# Substitutions in a minibinder against a cupin domain

The starting design is an 88-residue helical minibinder, modelled against an (S)-ureidoglycine aminohydrolase cupin domain-containing protein from Actinomycetes.

Target sequence: MVDHELALPQTMPLEPLPADQVLQGSPLAGTVPLTTVADTEVGVWEMTPGVCTDVETDEVFVVLSGSATVQFEDGTAVELGPGSVVRLYEGEHTTWTVRETLRKIYLA

Starting binder: SARRKAMLLLRNEEFERILEQAEEQAPEFDPEEYELMKSLIRDAFPGLSDEEVRELAAILLVFAEDELGEAKRRRKARREAAKKKRSS

A model of the two together, with the target as the first chain:
């Protein structure tokens, strides 16, 4: 059956991350919003290999594909792969090490 | 602690309660929103069973509605109080 009401994007419109967020490589990233449920945006985010930092907002995501490690301020790290479900909290400072292009569905 | 939260969201005892809540609240989900989430999960993970797709979609929807669920409860309580005041 091939009838889909809404499908995940095949390709992502990606742009270089801001230089002050990049620690290694030349990662590209982008976001495609898909819909809103319960006043929460649902979309797709993708980042190509590289290392970057970010300051998070309240979010839940599930990893669709890729391989990465996200490290939090307290030094703990989480390994990400397809099926990983993670809750991010407003104001958290994170470091993302993406080894294989990471794509996730986010709700924020 | 963030590592624990991220790796064990689906295996956490709190998450088990979210799964139970999701099953109880499924009739109250907006059917279009629930079908949309299931469609996205199924597209992303074609190897998941129908039950796994339903559970993951429901977990994500419960999270999205967490604070909205509180707002819905407050609005419902105000409407019920208003009805009693007007009908008496």
């Amino acid at each position: 059956m091939v009838d889909h009401e809404l499908a995940l994007p095949q390709t992502m419109p990606l742009e270089p991350l801001p230089a002050d967020q990049v620690l290694q490589g030349s990662p590209l990233a982008g976001t495609v919003p898909l819909t809103t449920v319960a006043d929460t945006e649902v979309g797709v985010w993708e980042m190509t290999p590289g290392v970057c930092t970010d300051v998070e907002t309240d979010e839940v995501f599930v990893v669709l594909s890729g391989s990465a490690t996200v490290q939090f301020e307290d030094g703990t790290a989480v390994e990400l792969g397809p099926g990983s479900v993670v809750r991010l909290y407003e104001g958290e400072h994170t470091t993302w090490t993406v080894r294989e292009t990471l794509r996730k569905i986010y709700l924020a | 602690s963030a590592r624990r939260k991220a790796m064990l969201l689906l295996r956490n005892e709190e998450f088990e309660r979210i799964l139970e809540q999701a099953e109880e609240q499924a009739p109250e989900f907006d059917p279009e929103e629930y079908e949309l989430m299931k469609s996205l999960i199924r597209d992303a993970f074609p190897g998941l069973s129908d039950e796994e797709v339903r559970e993951l979609a429901a977990i994500l929807l419960v999270f999205a509605e967490d604070e909205l669920g509180e707002a819905k409860r407050r609005r419902k309580a105000r409407r019920e109080a208003a009805k009693k005041k007007r009908s008496s």

The binder lays helices 3 and 4 across a largely hydrophobic face of the target's strands. Helix 3 also meets the target's N-terminal loop around Leu6 and Leu8. Between the helices, binder Phe45 rests against target Val62, Leu64, Pro82 and Gly83, while helix 4 covers target Val60, Arg87 and Leu107.

All structures and binding effects here come from prediction, so treat them as plausible guesses that no experiment has checked. Each trial modifies the incumbent, the best design so far, and is compared with it.

## Trial 1: E33D

E33D is predicted to be beneficial. In helix 3, binder Glu33 lies against target Val37 and hydrogen-bonds to the backbone of target Ala38. The shorter Asp keeps the charge and the Val37 contact, but shows no such bond in this model. The contacts do not explain the gain. This variant becomes the incumbent.

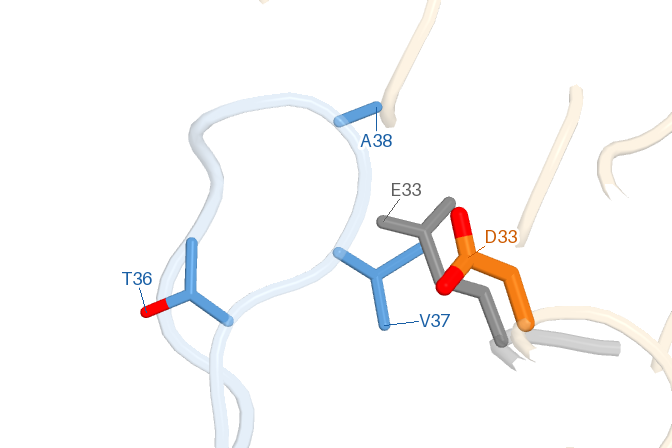
E33D near target Thr36, Val37 and Ala38, with the old side chain gray, the new one orange and target residues blue. In every panel, a dashed line is a polar contact in that particular model; a bond that most other predictions lack is treated as absent in the text.

## Trial 2: S39R

The predicted effect of S39R is neutral. Binder Ser39, in helix 3, only grazes target Leu6. Arg reaches farther, to target Asp3 and His4, but these contacts are just as faint and no salt bridge forms. Ser stays.

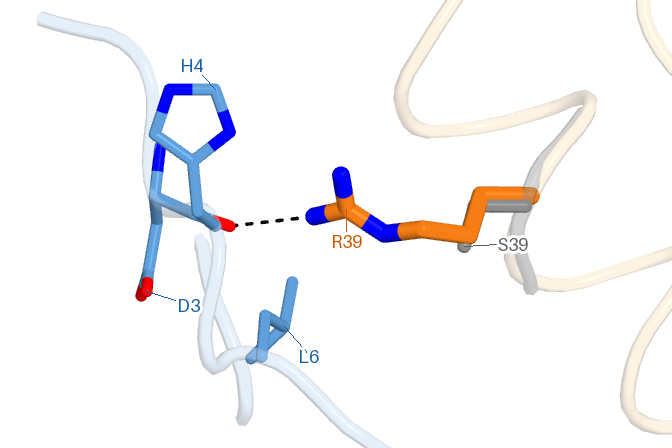
S39R beside target Asp3, His4 and Leu6.

## Trial 3: L8F

L8F is predicted to be neutral. The binder's Leu8, in helix 1, brushes target Val85, whereas Phe makes no lasting contact with the target. There seems to be little at stake here, and the incumbent stands.

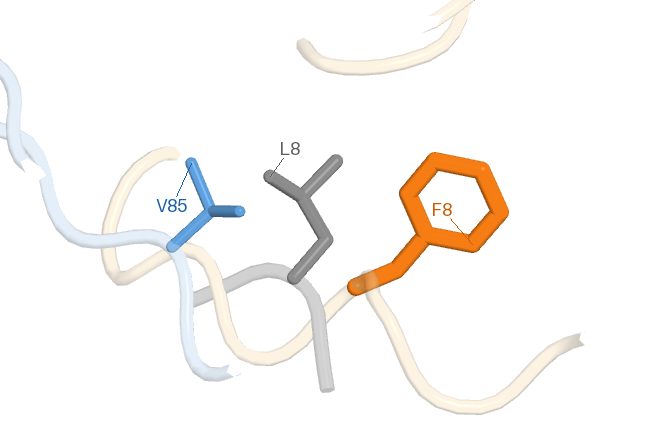
L8F with target Val85.

## Trial 4: L56I, F63L and K76I

Together, L56I, F63L and K76I bring a large predicted loss. All lie in helix 4, where binder Leu56 meets target Val62, binder Phe63 spans target Glu59, Val60 and Arg87, and binder Lys76 is off the interface. The variant cannot be placed reliably. Reshaping two hydrophobic contacts at once may be the cause, and the set is dropped.

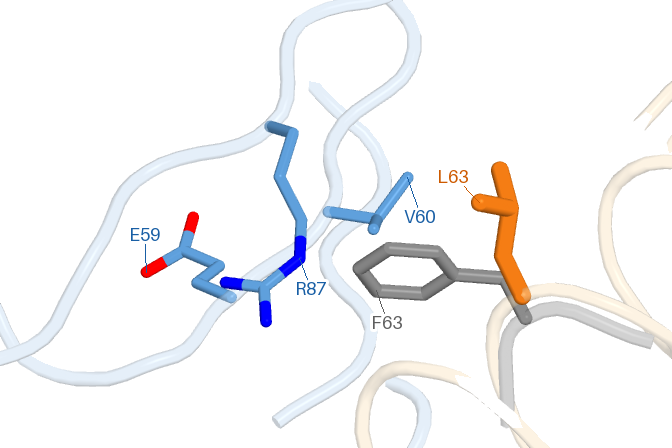
F63L with target Glu59, Val60 and Arg87.

## Trial 5: D33M, F45M and A71Q

The combination of D33M, F45M and A71Q is predicted to be strongly deleterious. It replaces binder Asp33, next to target Val37, and the Phe45 ring that covers target Val62, Leu64 and Gly83. Binder Ala71 has no regular target contact. Flexible Met may be a poor stand-in for a flat ring, but with the binding mode now uncertain, that is a guess. None is kept.

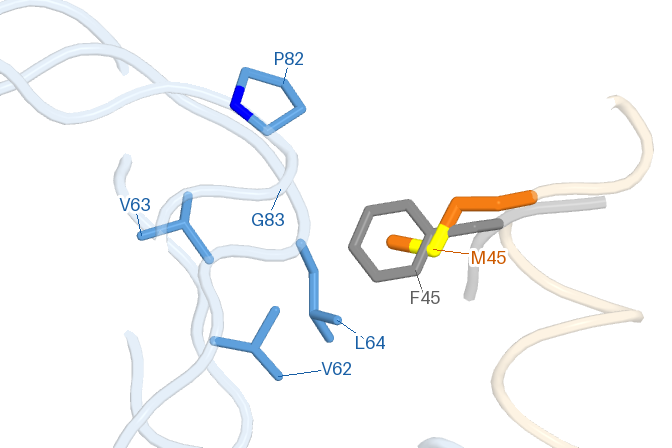
F45M, with the variant laid onto the earlier design's pose, near target Val62, Leu64 and Gly83.

## Trial 6: L9H, L36A and A64V

A large predicted loss follows L9H, L36A and A64V. In the incumbent, binder Leu9 touches target Val78 and forms a backbone hydrogen bond with target Val85. Binder Leu36 skims target Leu6, Thr35 and Val37, and binder Ala64 sits against target Thr40. No dependable pose emerges. Added polarity, lost bulk or crowding, respectively, could be responsible, and all are discarded.

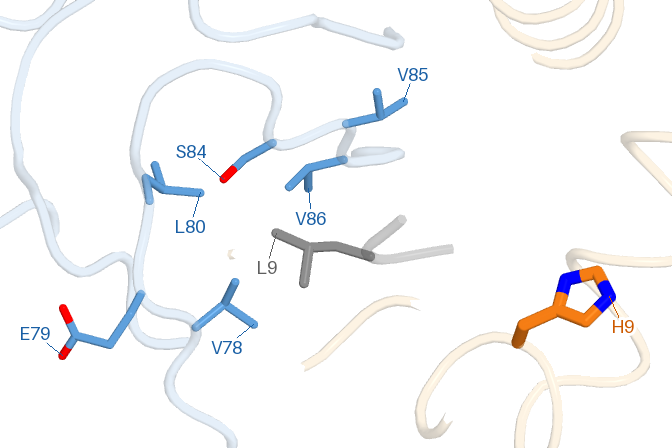
L9H, with the variant overlaid on the earlier design's pose, near target Val78, Val85 and Val86.

## Trial 7: A6G, M7H and L56G

A6G, M7H and L56G are jointly predicted to be deleterious. In binder helix 1, positions 6 and 7 trade light contacts around target Gly83 to Val85 for equally light ones at Val85 and Val86. Gly56 gives up Leu's contact with target Val62, the pose shifts, and binder Leu60 leaves target Val60. Glycine removes packing surface and tends to loosen helices, which may explain the result. The incumbent remains.

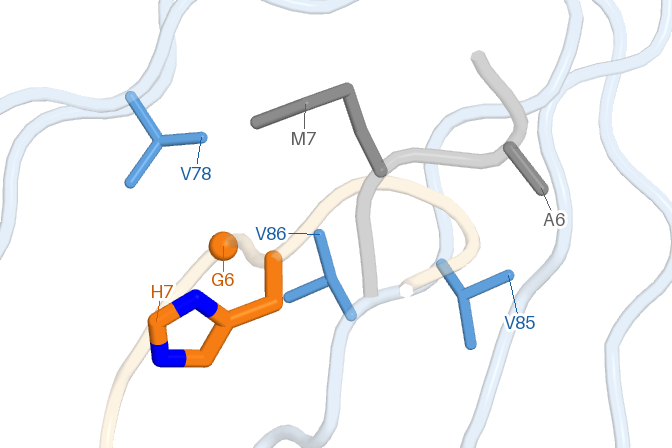
M7H and A6G, with the old binder laid onto the new pose, beside target Val78, Val85 and Val86.

## Trial 8: A64H, E65P and R75K

For A64H, E65P and R75K, the prediction is a large loss. Binder Ala64 adjoins target Thr40, binder Glu65 grazes target Ala38, and binder Arg75 has no steady partner on the target. The variant's position is unresolved. Proline could disrupt helix 4, and His may be too bulky for the space Ala occupies. Nothing carries forward.

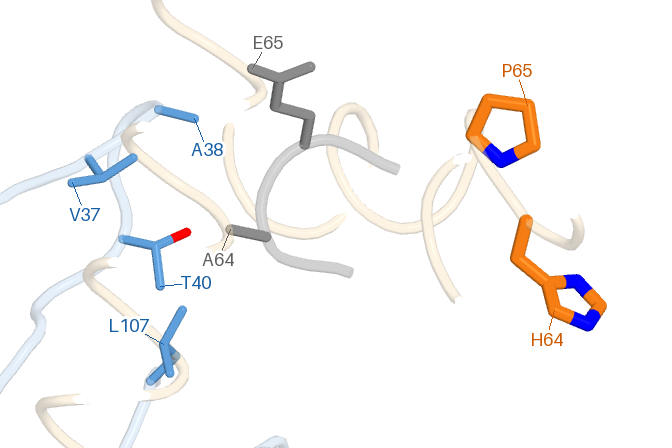
A64H and E65P, with the variant laid onto the earlier design's pose, near target Val37, Ala38, Thr40 and Leu107.

## Trial 9: F63L

On its own, F63L gives a predicted loss. Where binder Phe63 reaches target Glu59, Val60 and Arg87, Leu holds only Val60. Binder Leu60 also loses target Val60, although binder Glu67 gains contact and a backbone hydrogen bond with target Arg87. The broad ring appears to suit this patch, where it can cover both a valine and the long arginine side chain. That may account for part of trial 4. Phe stays.

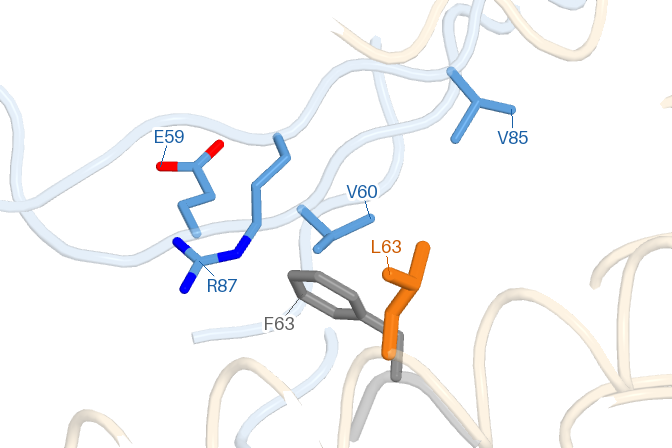
F63L against target Glu59, Val60, Val85 and Arg87.

## Trial 10: D43E

D43E comes out neutral in the prediction. Binder Asp43, in helix 3, touches target Leu8. The longer Glu adds contact with target Ala7 and a hydrogen bond to the Leu8 backbone. These additions bring no clear advantage, so the incumbent is unchanged.

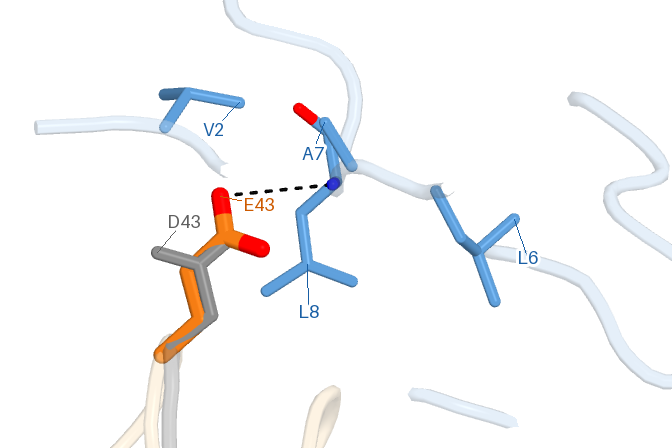
D43E beside target Val2, Leu6, Ala7 and Leu8.

## Trial 11: L68F and R75Q

Pairing L68F with R75Q is predicted to be deleterious. Neither helix 4 residue makes steady contact with the target beforehand, yet the variant has no trustworthy placement. The old contacts offer no explanation, and the pair is set aside.

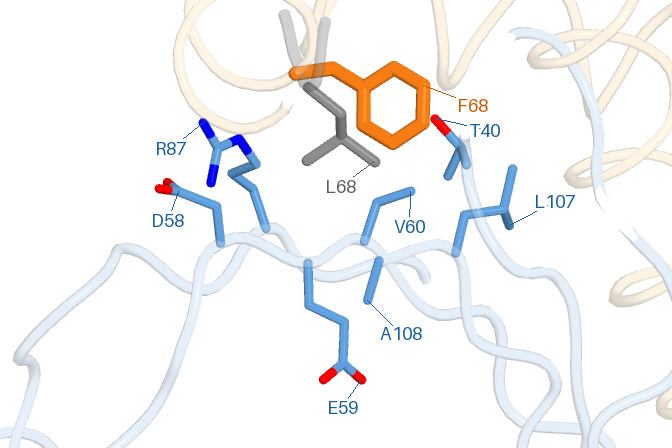
L68F, with the variant overlaid on the earlier design's pose, near target Thr40, Asp58, Arg87 and Ala108.

## Trial 12: F45V and K72H

F45V with K72H produces a predicted loss. Binder Phe45 covers target Val62, Leu64 and Gly83, while binder Lys72 only brushes target Asp39. The model cannot settle on a pose for the variant. Val may be too small to replace the ring, though the loss of Lys near an acid could also count. Both are rejected.

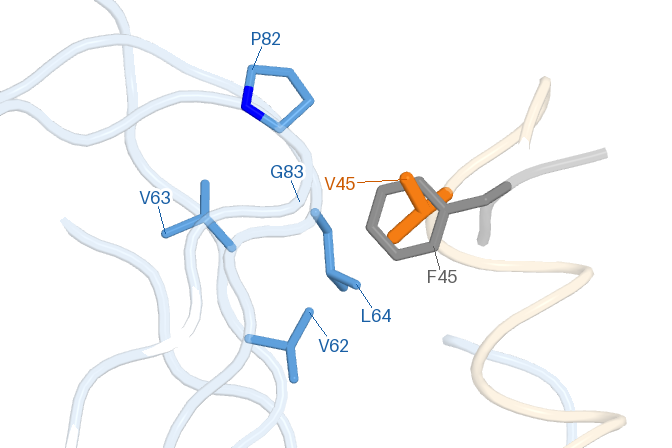
F45V by target Val62, Leu64, Pro82 and Gly83.

## Trial 13: D43R and E65F

D43R and E65F together are predicted to be deleterious. Binder Arg43 forms a salt bridge with target Asp3 and touches target Leu6, but abandons Asp's contact with target Leu8. Binder Phe65 leans more firmly on target Ala38 than Glu does. A salt bridge to a potentially mobile chain end may be a poor trade for Leu8, though either substitution could be responsible. The incumbent holds.

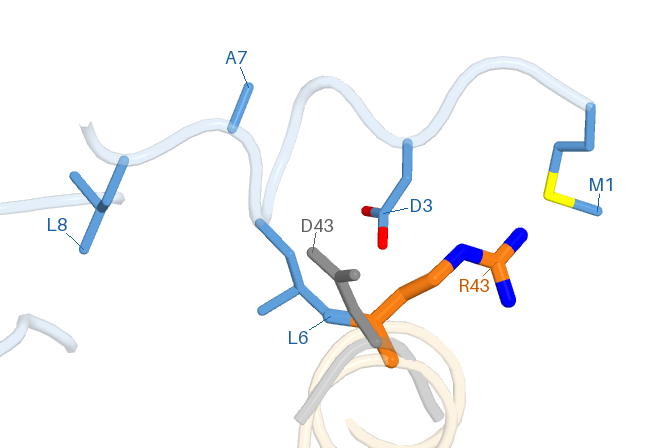
D43R with target Met1, Asp3, Leu6, Ala7 and Leu8.

## Trial 14: L10M, D43Q and E67M

L10M, D43Q and E67M yield a predicted gain. Binder position 10 stays marginal, grazing target Val85 but no longer Arg87. Binder Gln43 touches target Ala7 and Leu8 and hydrogen-bonds to the backbones of target Leu6 and Leu8. Unlike Asp or Glu, its amide can both donate and accept such bonds.

Binder Glu67 only skims target Arg87, whereas Met settles among target Asp58, Glu59, Arg87 and Ala108, perhaps helped by having no charge beside those acids. Binder Phe63 gains target Val85, and binder Glu70 forms a salt bridge with Arg87, albeit close to the like charge of Asp58. Binder Leu60 and Ala64 lose target Val60 and Thr40, respectively. The credit cannot be divided, and all three substitutions enter the incumbent.

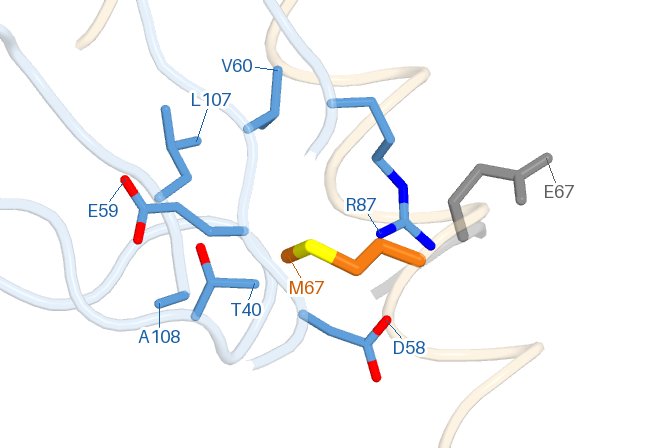
E67M among target Asp58, Glu59, Val60, Arg87 and Ala108.

## Trial 15: F45I and F63Y

The predicted loss from F45I and F63Y is large. Binder Ile45 only grazes target Val62, Leu64 and Gly83, which Phe covers well. Binder Tyr63 keeps target Val60 and Arg87 but loses Val85. Elsewhere, binder Leu40 leaves target Leu8, and binder Leu60 trades target Val62 for Val60. New contacts from binder Met67 to target Leu107 and a salt bridge from binder Asp66 to target Arg87 do not compensate. Weaker hydrophobic packing is a plausible cause, and both phenylalanines stay.

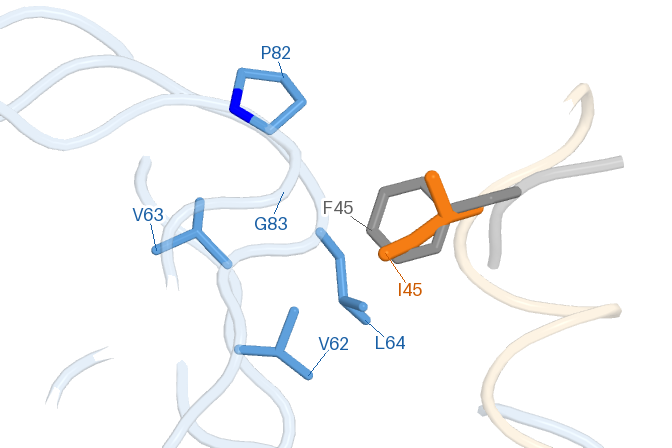
F45I with target Val62, Leu64, Pro82 and Gly83.

## Trial 16: A44G and L68K

A44G plus L68K is predicted to be beneficial. Binder Ala44 rests on target Leu64, while Gly only brushes target Leu8 and Leu64. Binder Lys68 keeps Leu's contact with target Asp39 and offers a complementary charge, though no salt bridge appears. Binder Leu56 and Leu60 regain target Val62 and Val60, respectively, so trimming position 44 may let helix 4 seat better. The pair joins the incumbent, with neither effect isolated.

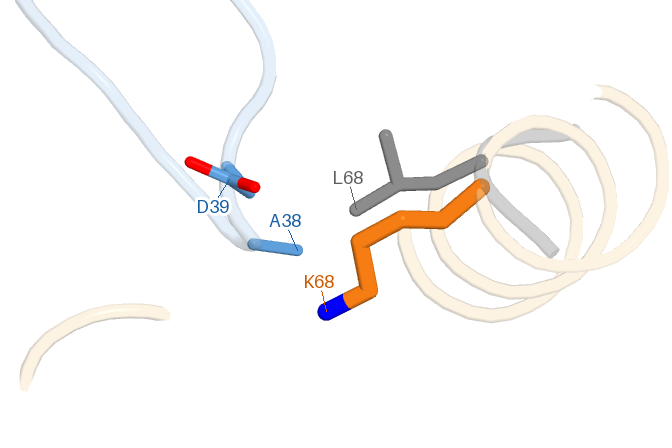
L68K next to target Ala38 and Asp39.

## Trial 17: A6N, M37W and L40V

A6N, M37W and L40V are predicted to be strongly deleterious as a set. Binder Ala6 is off the interface, but binder Met37 nestles among target Val37, Val42 and Leu107, and binder Leu40 meets target Leu8. The variant finds no reliable pose. Trp may overfill the space that flexible Met fits, and Val may fall short of Leu8. None is retained.

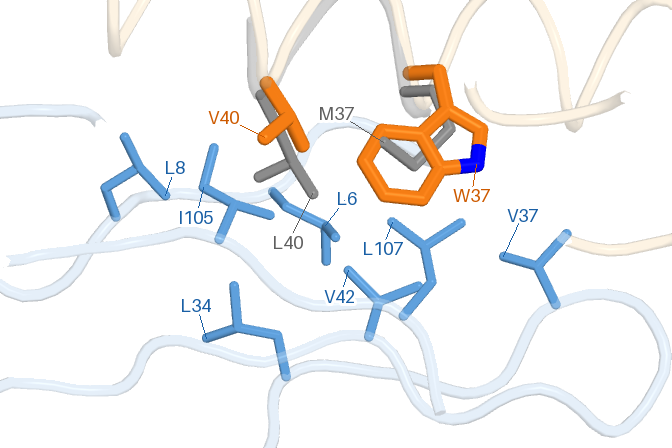
M37W and L40V near target Leu8, Val37, Val42, Ile105 and Leu107.

## Trial 18: E32R

With E32R, the prediction is neutral. Binder Glu32, in helix 3, has no stable target contact, while Arg hydrogen-bonds to target Thr35 and the backbone of target Thr36. Bonds at an exposed edge compete with water, which may be why they add so little. Glu stays.

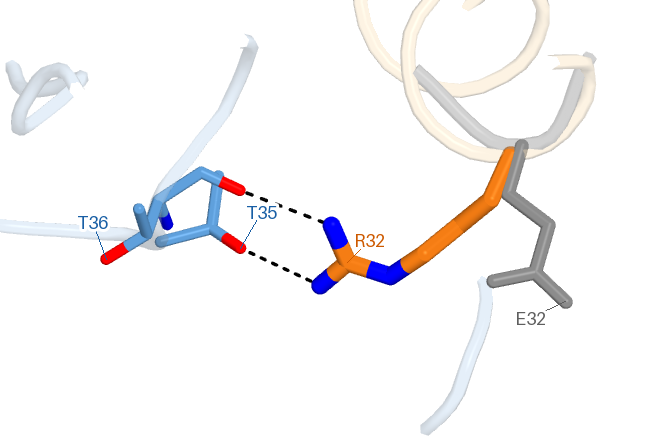
E32R with target Thr35 and Thr36.

## The final design

The best design is the incumbent from trial 16, carrying L10M, E33D, D43Q, A44G, E67M and L68K. It shows a large predicted gain over the start, and its interface is modelled with confidence.

Final binder: SARRKAMLLMRNEEFERILEQAEEQAPEFDPEDYELMKSLIRQGFPGLSDEEVRELAAILLVFAEDMKGEAKRRRKARREAAKKKRSS

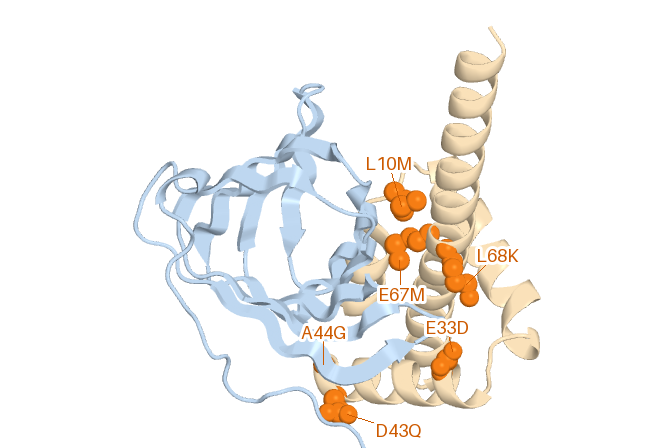
The final complex, with the target pale blue, the binder pale orange and side chains that differ from the start as orange spheres.

## What this target wants from a binder

The predictions favor well-fitted hydrophobic side chains across the target's strands. Binder Phe63 covers target Val60, Val85 and Arg87, and has direct support from a single substitution. Binder Phe45 covers target Val62, Leu64 and Gly83, and every replacement accompanies a predicted loss, though always alongside other changes. Binder Met37 and leucines 36, 40, 56 and 60 complete this surface.

Around that core, the favored design has a short acid at binder position 33, whose Asp does bond to the target's Ala38 backbone in the final model. It uses a neutral amide at 43 for the backbone of the target's N-terminal loop, Gly at 44, Met at 67 beside target Arg87, and Lys at 68 beside target Asp39. Binder Glu70 forms a salt bridge with target Arg87, and binder Arg74 does so with target Asp58 and Glu90.

The predictions argue against shrinking either phenylalanine and, less directly, against adding bulk at binder positions 37 and 64 or putting Gly or Pro within helix 4. Extra polar contacts at the rim, taken alone, bring no clear predicted benefit.